Remodelling a minibinder against a Clostridium death-on-curing protein

The binder covered a largely helical surface of the death-on-curing protein from Clostridium, where leucine and isoleucine side chains lie among lysines, arginines and polar residues. The binder itself was a 64-residue protein of four helices.

Target sequence: MLVFSMDEVLTLHRKIVNRTGGSHGVRDKALLKSALENPFQTFAGMDLYKDDIEKIAVLSYSVINNHCMLDGNKRLGISLLCLLCQLNNIDISYTQKELIKLGLSIAKDEFNKDDIEKWIRNHMAK

Starting binder sequence: MKSKKELTKELIRLALSSDDENDEKAKKILKKLGPKGSPFYALIAFFLGDSKEGRAYFNAFIKI

A model of the two together, with the target as the first chain:
Amino acid sequence: MLVFSMDEVLTLHRKIVNRTGGSHGVRDKALLKSALENPFQTFAGMDLYKDDIEKIAVLSYSVINNHCMLDGNKRLGISLLCLLCQLNNIDISYTQKELIKLGLSIAKDEFNKDDIEKWIRNHMAK
Amino acid sequence: MKSKKELTKELIRLALSSDDENDEKAKKILKKLGPKGSPFYALIAFFLGDSKEGRAYFNAFIKI
Repeated sequence: MLVFSMDEVLTLHRKIVNRTGGSHGVRDKALLKSALENPFQTFAGMDLYKDDIEKIAVLSYSVINNHCMLDGNKRLGISLLCLLCQLNNIDISYTQKELIKLGLSIAKDEFNKDDIEKWIRNHMAK
Repeated sequence: MKSKKELTKELIRLALSSDDENDEKAKKILKKLGPKGSPFYALIAFFLGDSKEGRAYFNAFIKI
């Protein structure tokens, strides 16, 4: 699976905040690092999260709900979801309204990792 | 020749690069690919500050 470095994620966040407003900066860099690394955790030598879609779902969920950044956590998490899907040949189609609803559902803890995974699979282009 | 998928991946890497010169390279690729009717390219255009369509789309996004 192709991924982003910490520097790439921080650059993306800076660009998001530059365009949308809010405070720049990382609230907790260790939590951000954890959110980016958690999808690739192993247990007994086996991947805890099986495929790229599940890994992307876990990453987006963690970025939003770990509150890694001072501002723009929802925007960052949803942007990373879209970018990682495209980077890994997972072609998704969505409206602006659908993406907003996804971000709100994750932040309200109404969508867990499995719900995000289903959302991605249900929005794959045909 | 580079495919649309290869150009799109290059666009993503350039847009997220910390080197500001890569933003101009990203804008050139984005101009080739065109943002019309594509929510993904509109999102990238917004990050690069290059499109009213991208800004309108992402401005609704900032409310989350």

All structures and binding effects described here were computed, and none was measured. Mutations always refer to the binder, and each mutant was made from and compared with the parent, the best design up to that point.

Mutant 1. I62D altered a residue in helix 4 that rested against target T20. The change was predicted to be about neutral, and the starting design remained the parent. The aspartate formed a salt bridge with target R75 in place of the T20 contact. The new charge pair may have done no more than repay the lost packing.

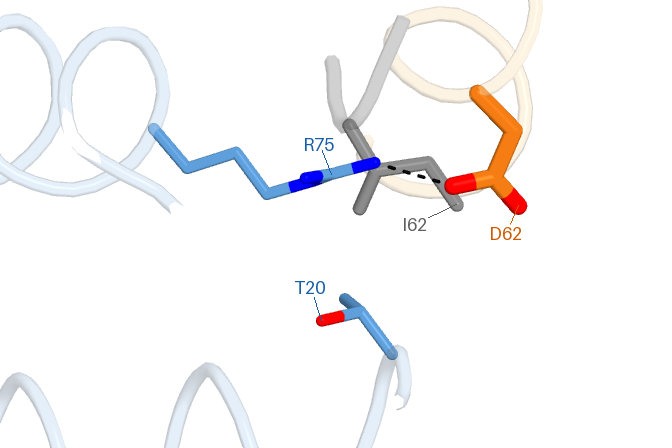
Position 62 in I62D with target T20 and R75, the old binder laid onto the new pose; in the close-ups the old side chain is gray, the new one orange and target residues blue. Here and below, any dashes link polar atoms that lie close in one sampled model; the description keeps to bonds found in a majority of the models.

Mutant 2. P39N replaced a proline in helix 3 that lay against target Y94. The swap gave a stronger binder in the prediction, and this mutant became the parent. Asparagine kept the packing and added hydrogen bonds to the target's Y94 backbone and to Q96. Its amide, able to donate and accept hydrogen bonds, probably suited this polar site better than a hydrocarbon ring.

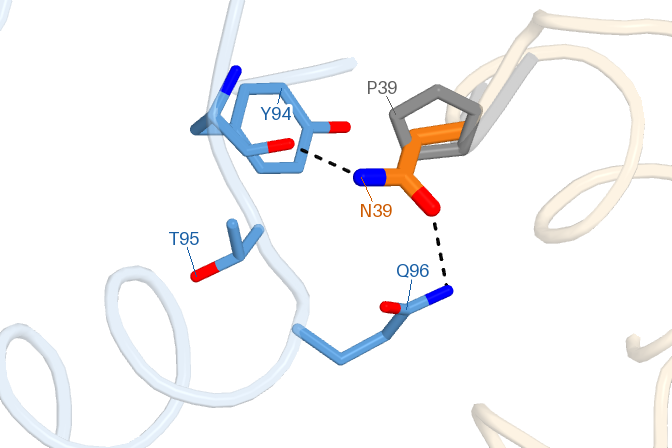
P39N beside target Y94, T95 and Q96.

Mutant 3. F40D+L48A+A56E changed helices 3 and 4. F40 had packed against target L83 and Q86, whereas L48 only grazed target K15 and R19, and A56 only grazed target Q96. Computed binding worsened greatly, and the mutant was discarded. D40 made hydrogen bonds to target Q86 and Y94 but left L83, and neither A48 nor E56 held a steady contact. Putting a charge in place of a ring that covered leucine was a plausible cost, although the three mutations were not separated.

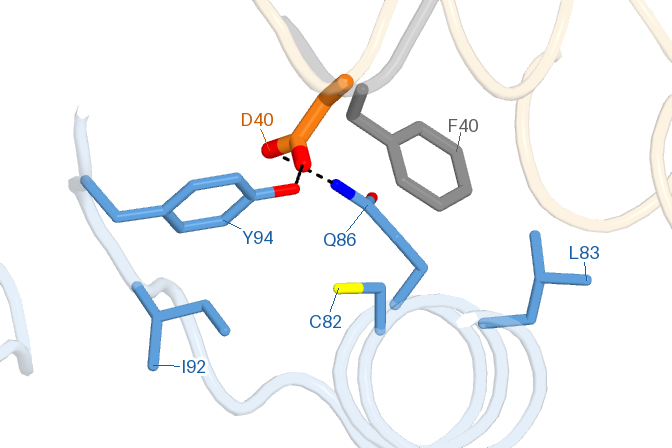
F40D with target C82, L83, Q86, I92 and Y94.

Mutant 4. K9W+G49Q+F61G combined changes in helix 1, a loop and helix 4. K9 had touched target L87 and hydrogen-bonded to N89, and G49 had brushed target R19. F61 had packed against target T20, R75, I78 and I100, with a backbone hydrogen bond to R75. The combination seemed to hurt predicted binding badly and was dropped. W9 packed on target L87 and bonded to its backbone, Q49 remained marginal, and G61 scarcely reached target I100. Removal of the well-seated ring was the likeliest cause, though it was not tested alone.

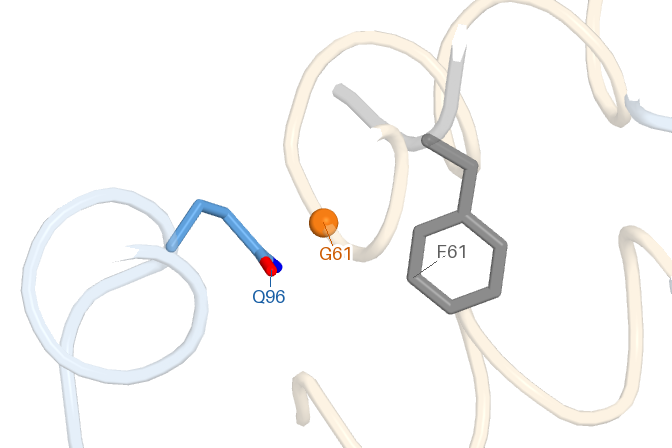
F61G with target Q96, the old binder laid onto the new pose.

Mutant 5. L16I concerned a helix 1 residue nestled among target F4, E8, L12 and L83. The binder was expected to bind about as tightly as before, so the parent stood. Isoleucine kept these contacts except for L83, which binder L43 now touched. The site apparently accepted either branching pattern in a nonpolar side chain of this size.

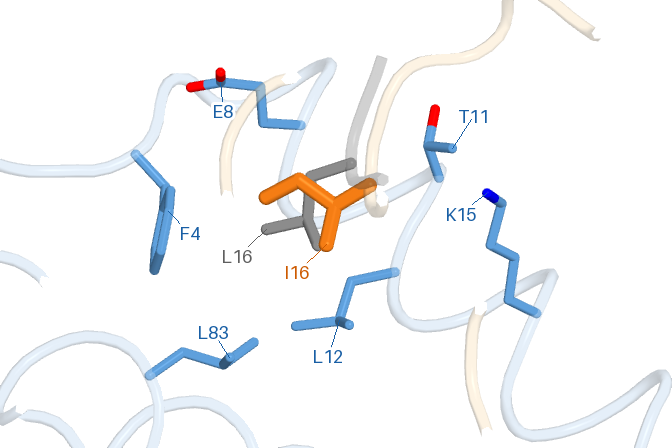
L16I among target F4, E8, T11, L12, K15 and L83.

Mutant 6. D20Q+F40N+F61Y altered D20 in helix 2, which had no steady contact, F40, which lay on target L83 and Q86, and F61, which lay among target T20, R75, I78 and I100. The set was predicted to destabilize the complex and was not kept. Q20 found no lasting partner. N40 hydrogen-bonded to target Q86 and Y94 but left L83, while Y61 retained target R75 and bonded to S79 but lost its other packing. At both positions hydrogen bonds had replaced nonpolar contact, probably an unfavorable exchange, though the blame could not be apportioned.

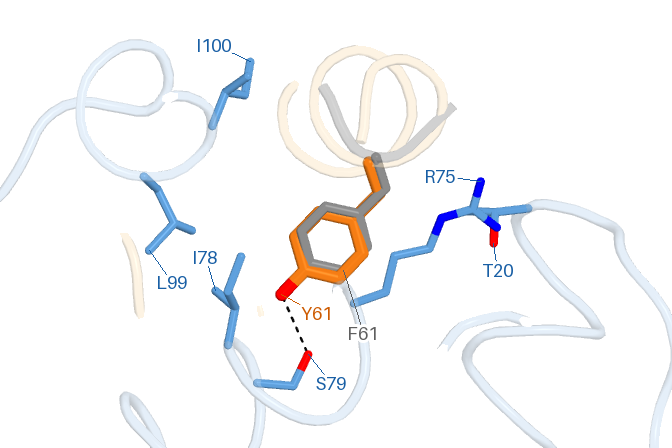
F61Y with target T20, R75, I78, S79, L99 and I100.

Mutant 7. F61L put an aliphatic side chain in place of the ring that touched target T20, R75, I78 and I100. The model indicated a better binder, which became the parent and carried N39 and L61. Leucine kept the packing on target T20 and R75 and the backbone bond to R75, but no longer reached I78 or I100. The contacts alone did not explain the gain; a smaller side chain that was still nonpolar may have fitted with less strain.

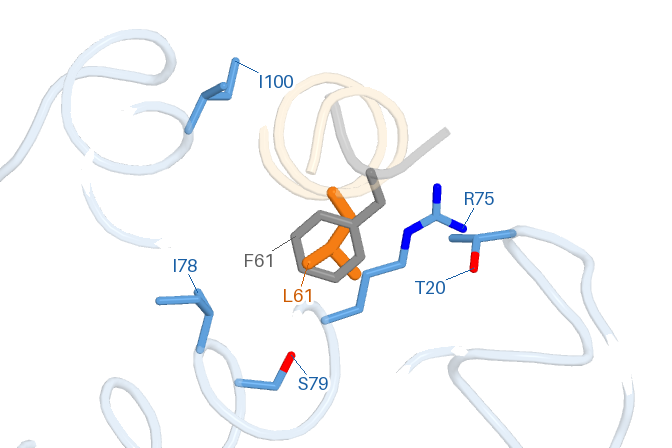
F61L with target T20, R75, I78, S79 and I100.

Mutant 8. L43F enlarged a helix 3 residue that packed against target C82 and L83. The substitution left a far weaker binder in the prediction, and leucine was retained. The ring kept both contacts and reached target S79, but binder F47, one turn along the helix, lost its packing on target S79 and L83 and its backbone bond to K15. The added bulk probably crowded its neighbor out of position.

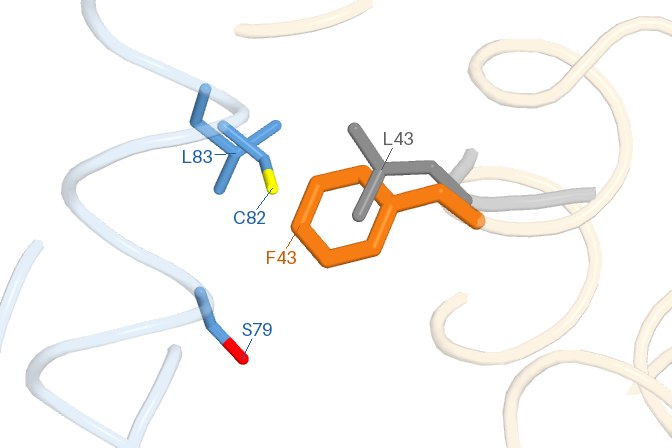
L43F against target S79, C82 and L83.

Mutant 9. F47L+A56P+A60I changed helices 3 and 4. F47 had packed against target L12, K15, I16, S79 and L83, with a backbone bond to K15; A56 had grazed target Q96, and A60 had packed on it. Computed binding improved, and all three mutations passed into the new parent. L47 kept target L12, K15 and L83 and bonded through its backbone to R19, P56 remained peripheral, and I60 extended from target Q96 to L99 and I100. Binder L61 also gained target I16. Wider nonpolar coverage at 60 and relief of crowding at 47 were both plausible reasons, but no mutation could be credited individually.

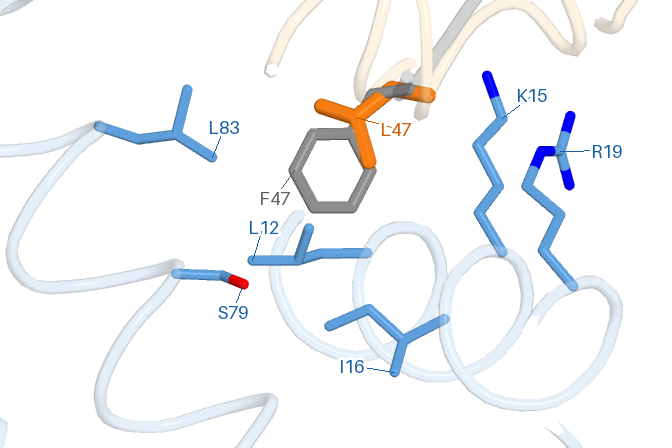
F47L with target L12, K15, I16, R19, S79 and L83.

Mutant 10. L61K introduced a positive charge where leucine packed against target I16, T20 and R75 and made a backbone bond to R75. It seemed to harm predicted binding severely and was rejected. Lysine held no steady contact with the target. Burying its charge would have been costly, and nearby target R75 may have repelled it.

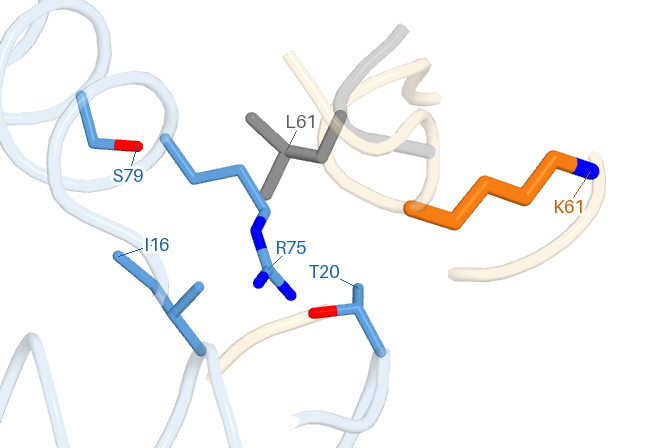
L61K with target I16, T20, R75 and S79.

Mutant 11. A15W+F40Y+K63V altered A15 in helix 1, whose backbone hydrogen-bonded to target K15, together with F40, which packed on target Q86, and K63 in helix 4, which packed on target I100. The binder was expected to bind much less tightly, and the parent was kept. W15 retained the backbone bond and added target L12 and L83, while Y40 and V63 kept their predecessors' contacts. However, binder K9 lost target L87, and binder I12 lost target L83 and Q86. The tryptophan may have levered helix 1 away, although it was not tested by itself.

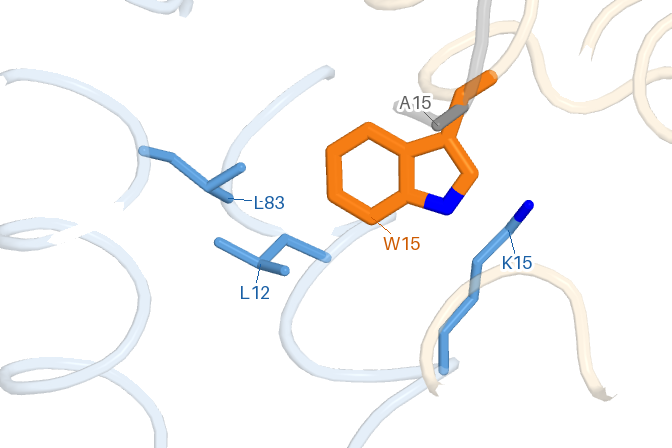
A15W with target L12, K15 and L83.

Mutant 12. L61Q placed an uncharged polar side chain at the site bounded by target I16, T20 and R75. It was predicted to be strongly destabilizing for binding, so L61 stayed. Glutamine made only glancing contact with target T20. Together with the lysine result, this suggested that the site needed a nonpolar group and that avoiding charge was not enough.

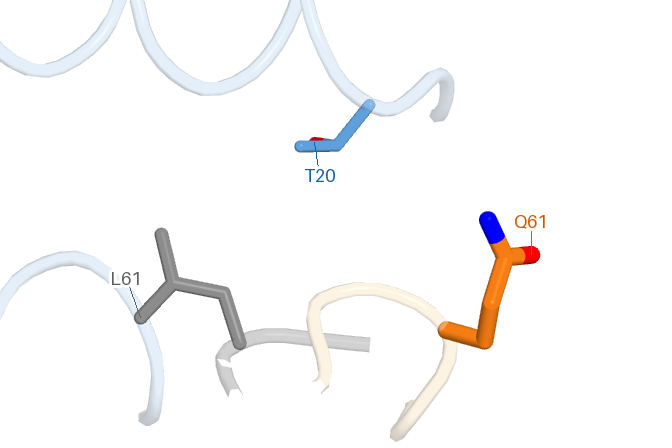
L61Q with target T20, the old binder laid onto the new pose.

Mutant 13. K63V, on its own, replaced the lysine that leaned on target I100. The change was probably neutral according to the model and was not adopted. Valine touched the same residue, so the lysine's charge appeared dispensable. This pointed to A15W, F40Y or the combination as the source of the loss in mutant 11.

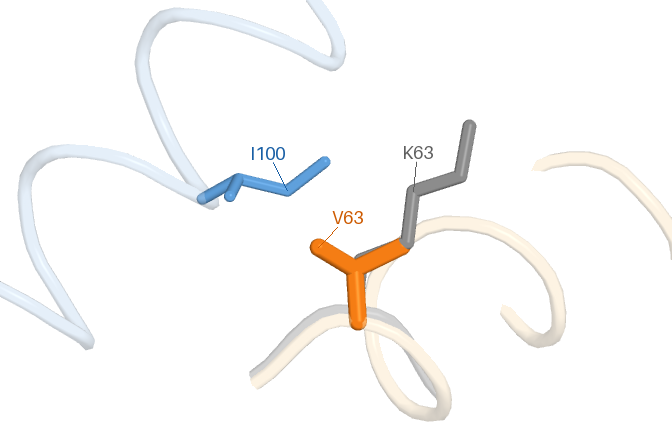
K63V beside target I100.

Mutant 14. D20G removed a helix 2 side chain that, in this parent, formed a salt bridge with target R14. The mutant was predicted to bind much like the parent, which was retained. Glycine made no steady contact. The bridge had probably contributed little, as is common for charge pairs exposed to water.

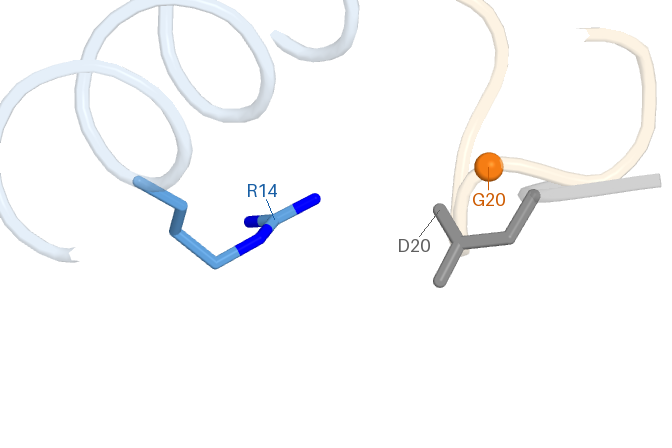
D20G near target R14.

Mutant 15. N39H+L47V+I60L revisited three interface positions. N39 had packed on target Y94 and bonded to its backbone; L47 had touched target L12, K15 and L83, with a backbone bond to R19; and I60 had covered target Q96, L99 and I100. Computed binding held roughly level, and the parent was unchanged. H39 and L60 reproduced the earlier contacts, whereas V47 kept only the backbone bond. Similar chemistry seemed to suffice at 39 and 60, though offsetting effects could not be excluded.

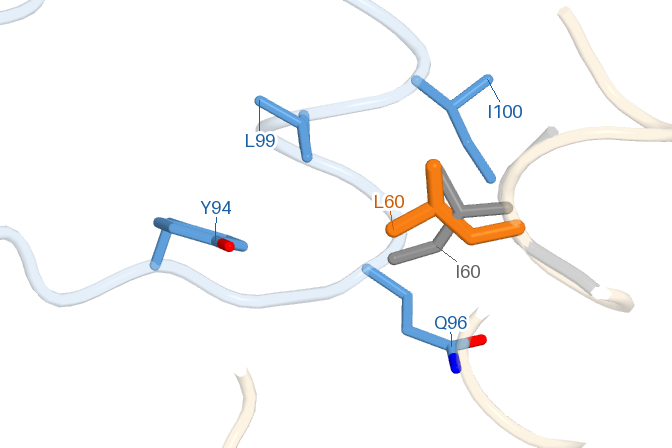
I60L with target Y94, Q96, L99 and I100.

Mutant 16. L47V alone shortened the side chain that packed against target L12, K15 and L83. It seemed neutral for predicted binding and was not carried forward. Valine gave up that packing but kept the backbone bond to target R19, while binder L16 gained target L83 and binder L43 gained target C82. These neighbors may have made up the difference.

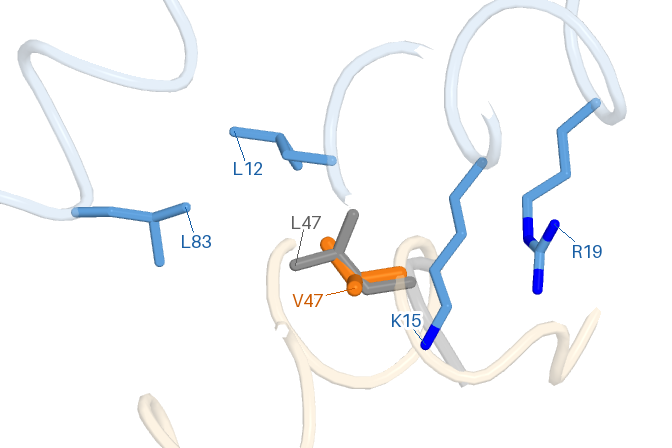
L47V with target L12, K15, R19 and L83.

Mutant 17. K63R exchanged the lysine resting on target I100 for another basic residue. The binder was expected to bind about as tightly, and the parent stood. Arginine touched I100 just as lysine and valine had, suggesting that this contact depended little on the identity of the side chain.

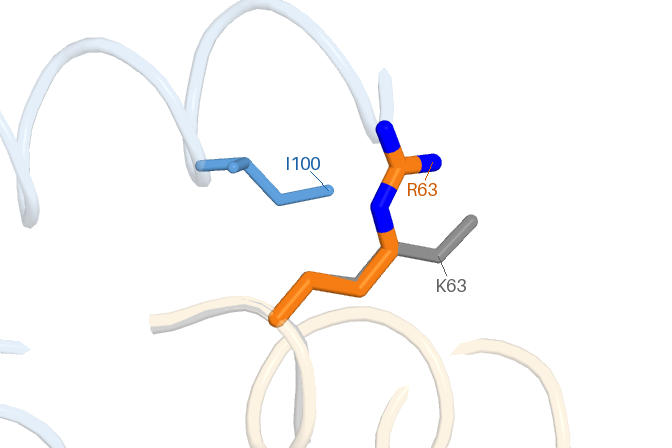
K63R beside target I100.

The best design overall was mutant 9, which differed from the start by P39N+F47L+A56P+A60I+F61L. It was predicted to bind far better than the starting design, and its interface was modelled with confidence.

Final binder sequence: MKSKKELTKELIRLALSSDDENDEKAKKILKKLGPKGSNFYALIAFLLGDSKEGRPYFNILIKI

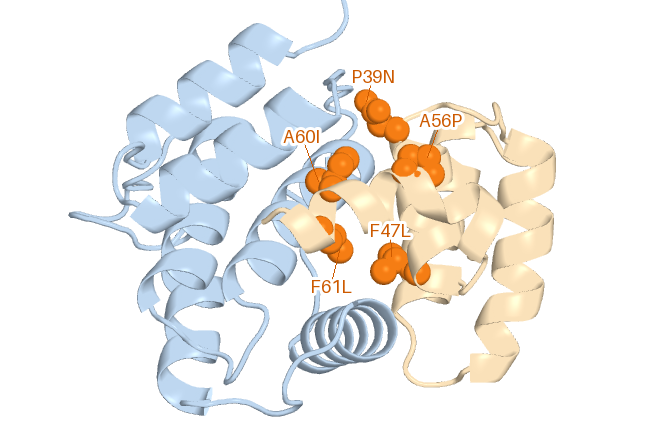
The final complex, with the target pale blue, the binder pale orange and the side chains that differ from the start as orange spheres.

The predictions favored a nonpolar interface built from side chains of moderate size. Binder position 61, facing target I16, T20 and R75, was the clearest case: leucine surpassed phenylalanine, and lysine and glutamine fared far worse. Position 43, on target L83, likewise preferred leucine to phenylalanine. Leucine or valine served at 47, and isoleucine or leucine at 60, over target Q96, L99 and I100. In helix 1, binder I12 and L16 covered the patch around target F4, with isoleucine also accepted at 16, and binder R13 paired with target E8, although positions 12 and 13 were never varied.

Among polar groups, the models favored a hydrogen-bond donor at binder position 39 that reached the backbone of target Y94. Salt bridges from positions 20 and 62 made little difference, and position 63 was permissive. The predictions argued against polar or charged side chains at 61 and a ring at 43 and, on the weaker evidence of combined mutations, against glycine or tyrosine at 61, tryptophan at 15 and more polar replacements for F40.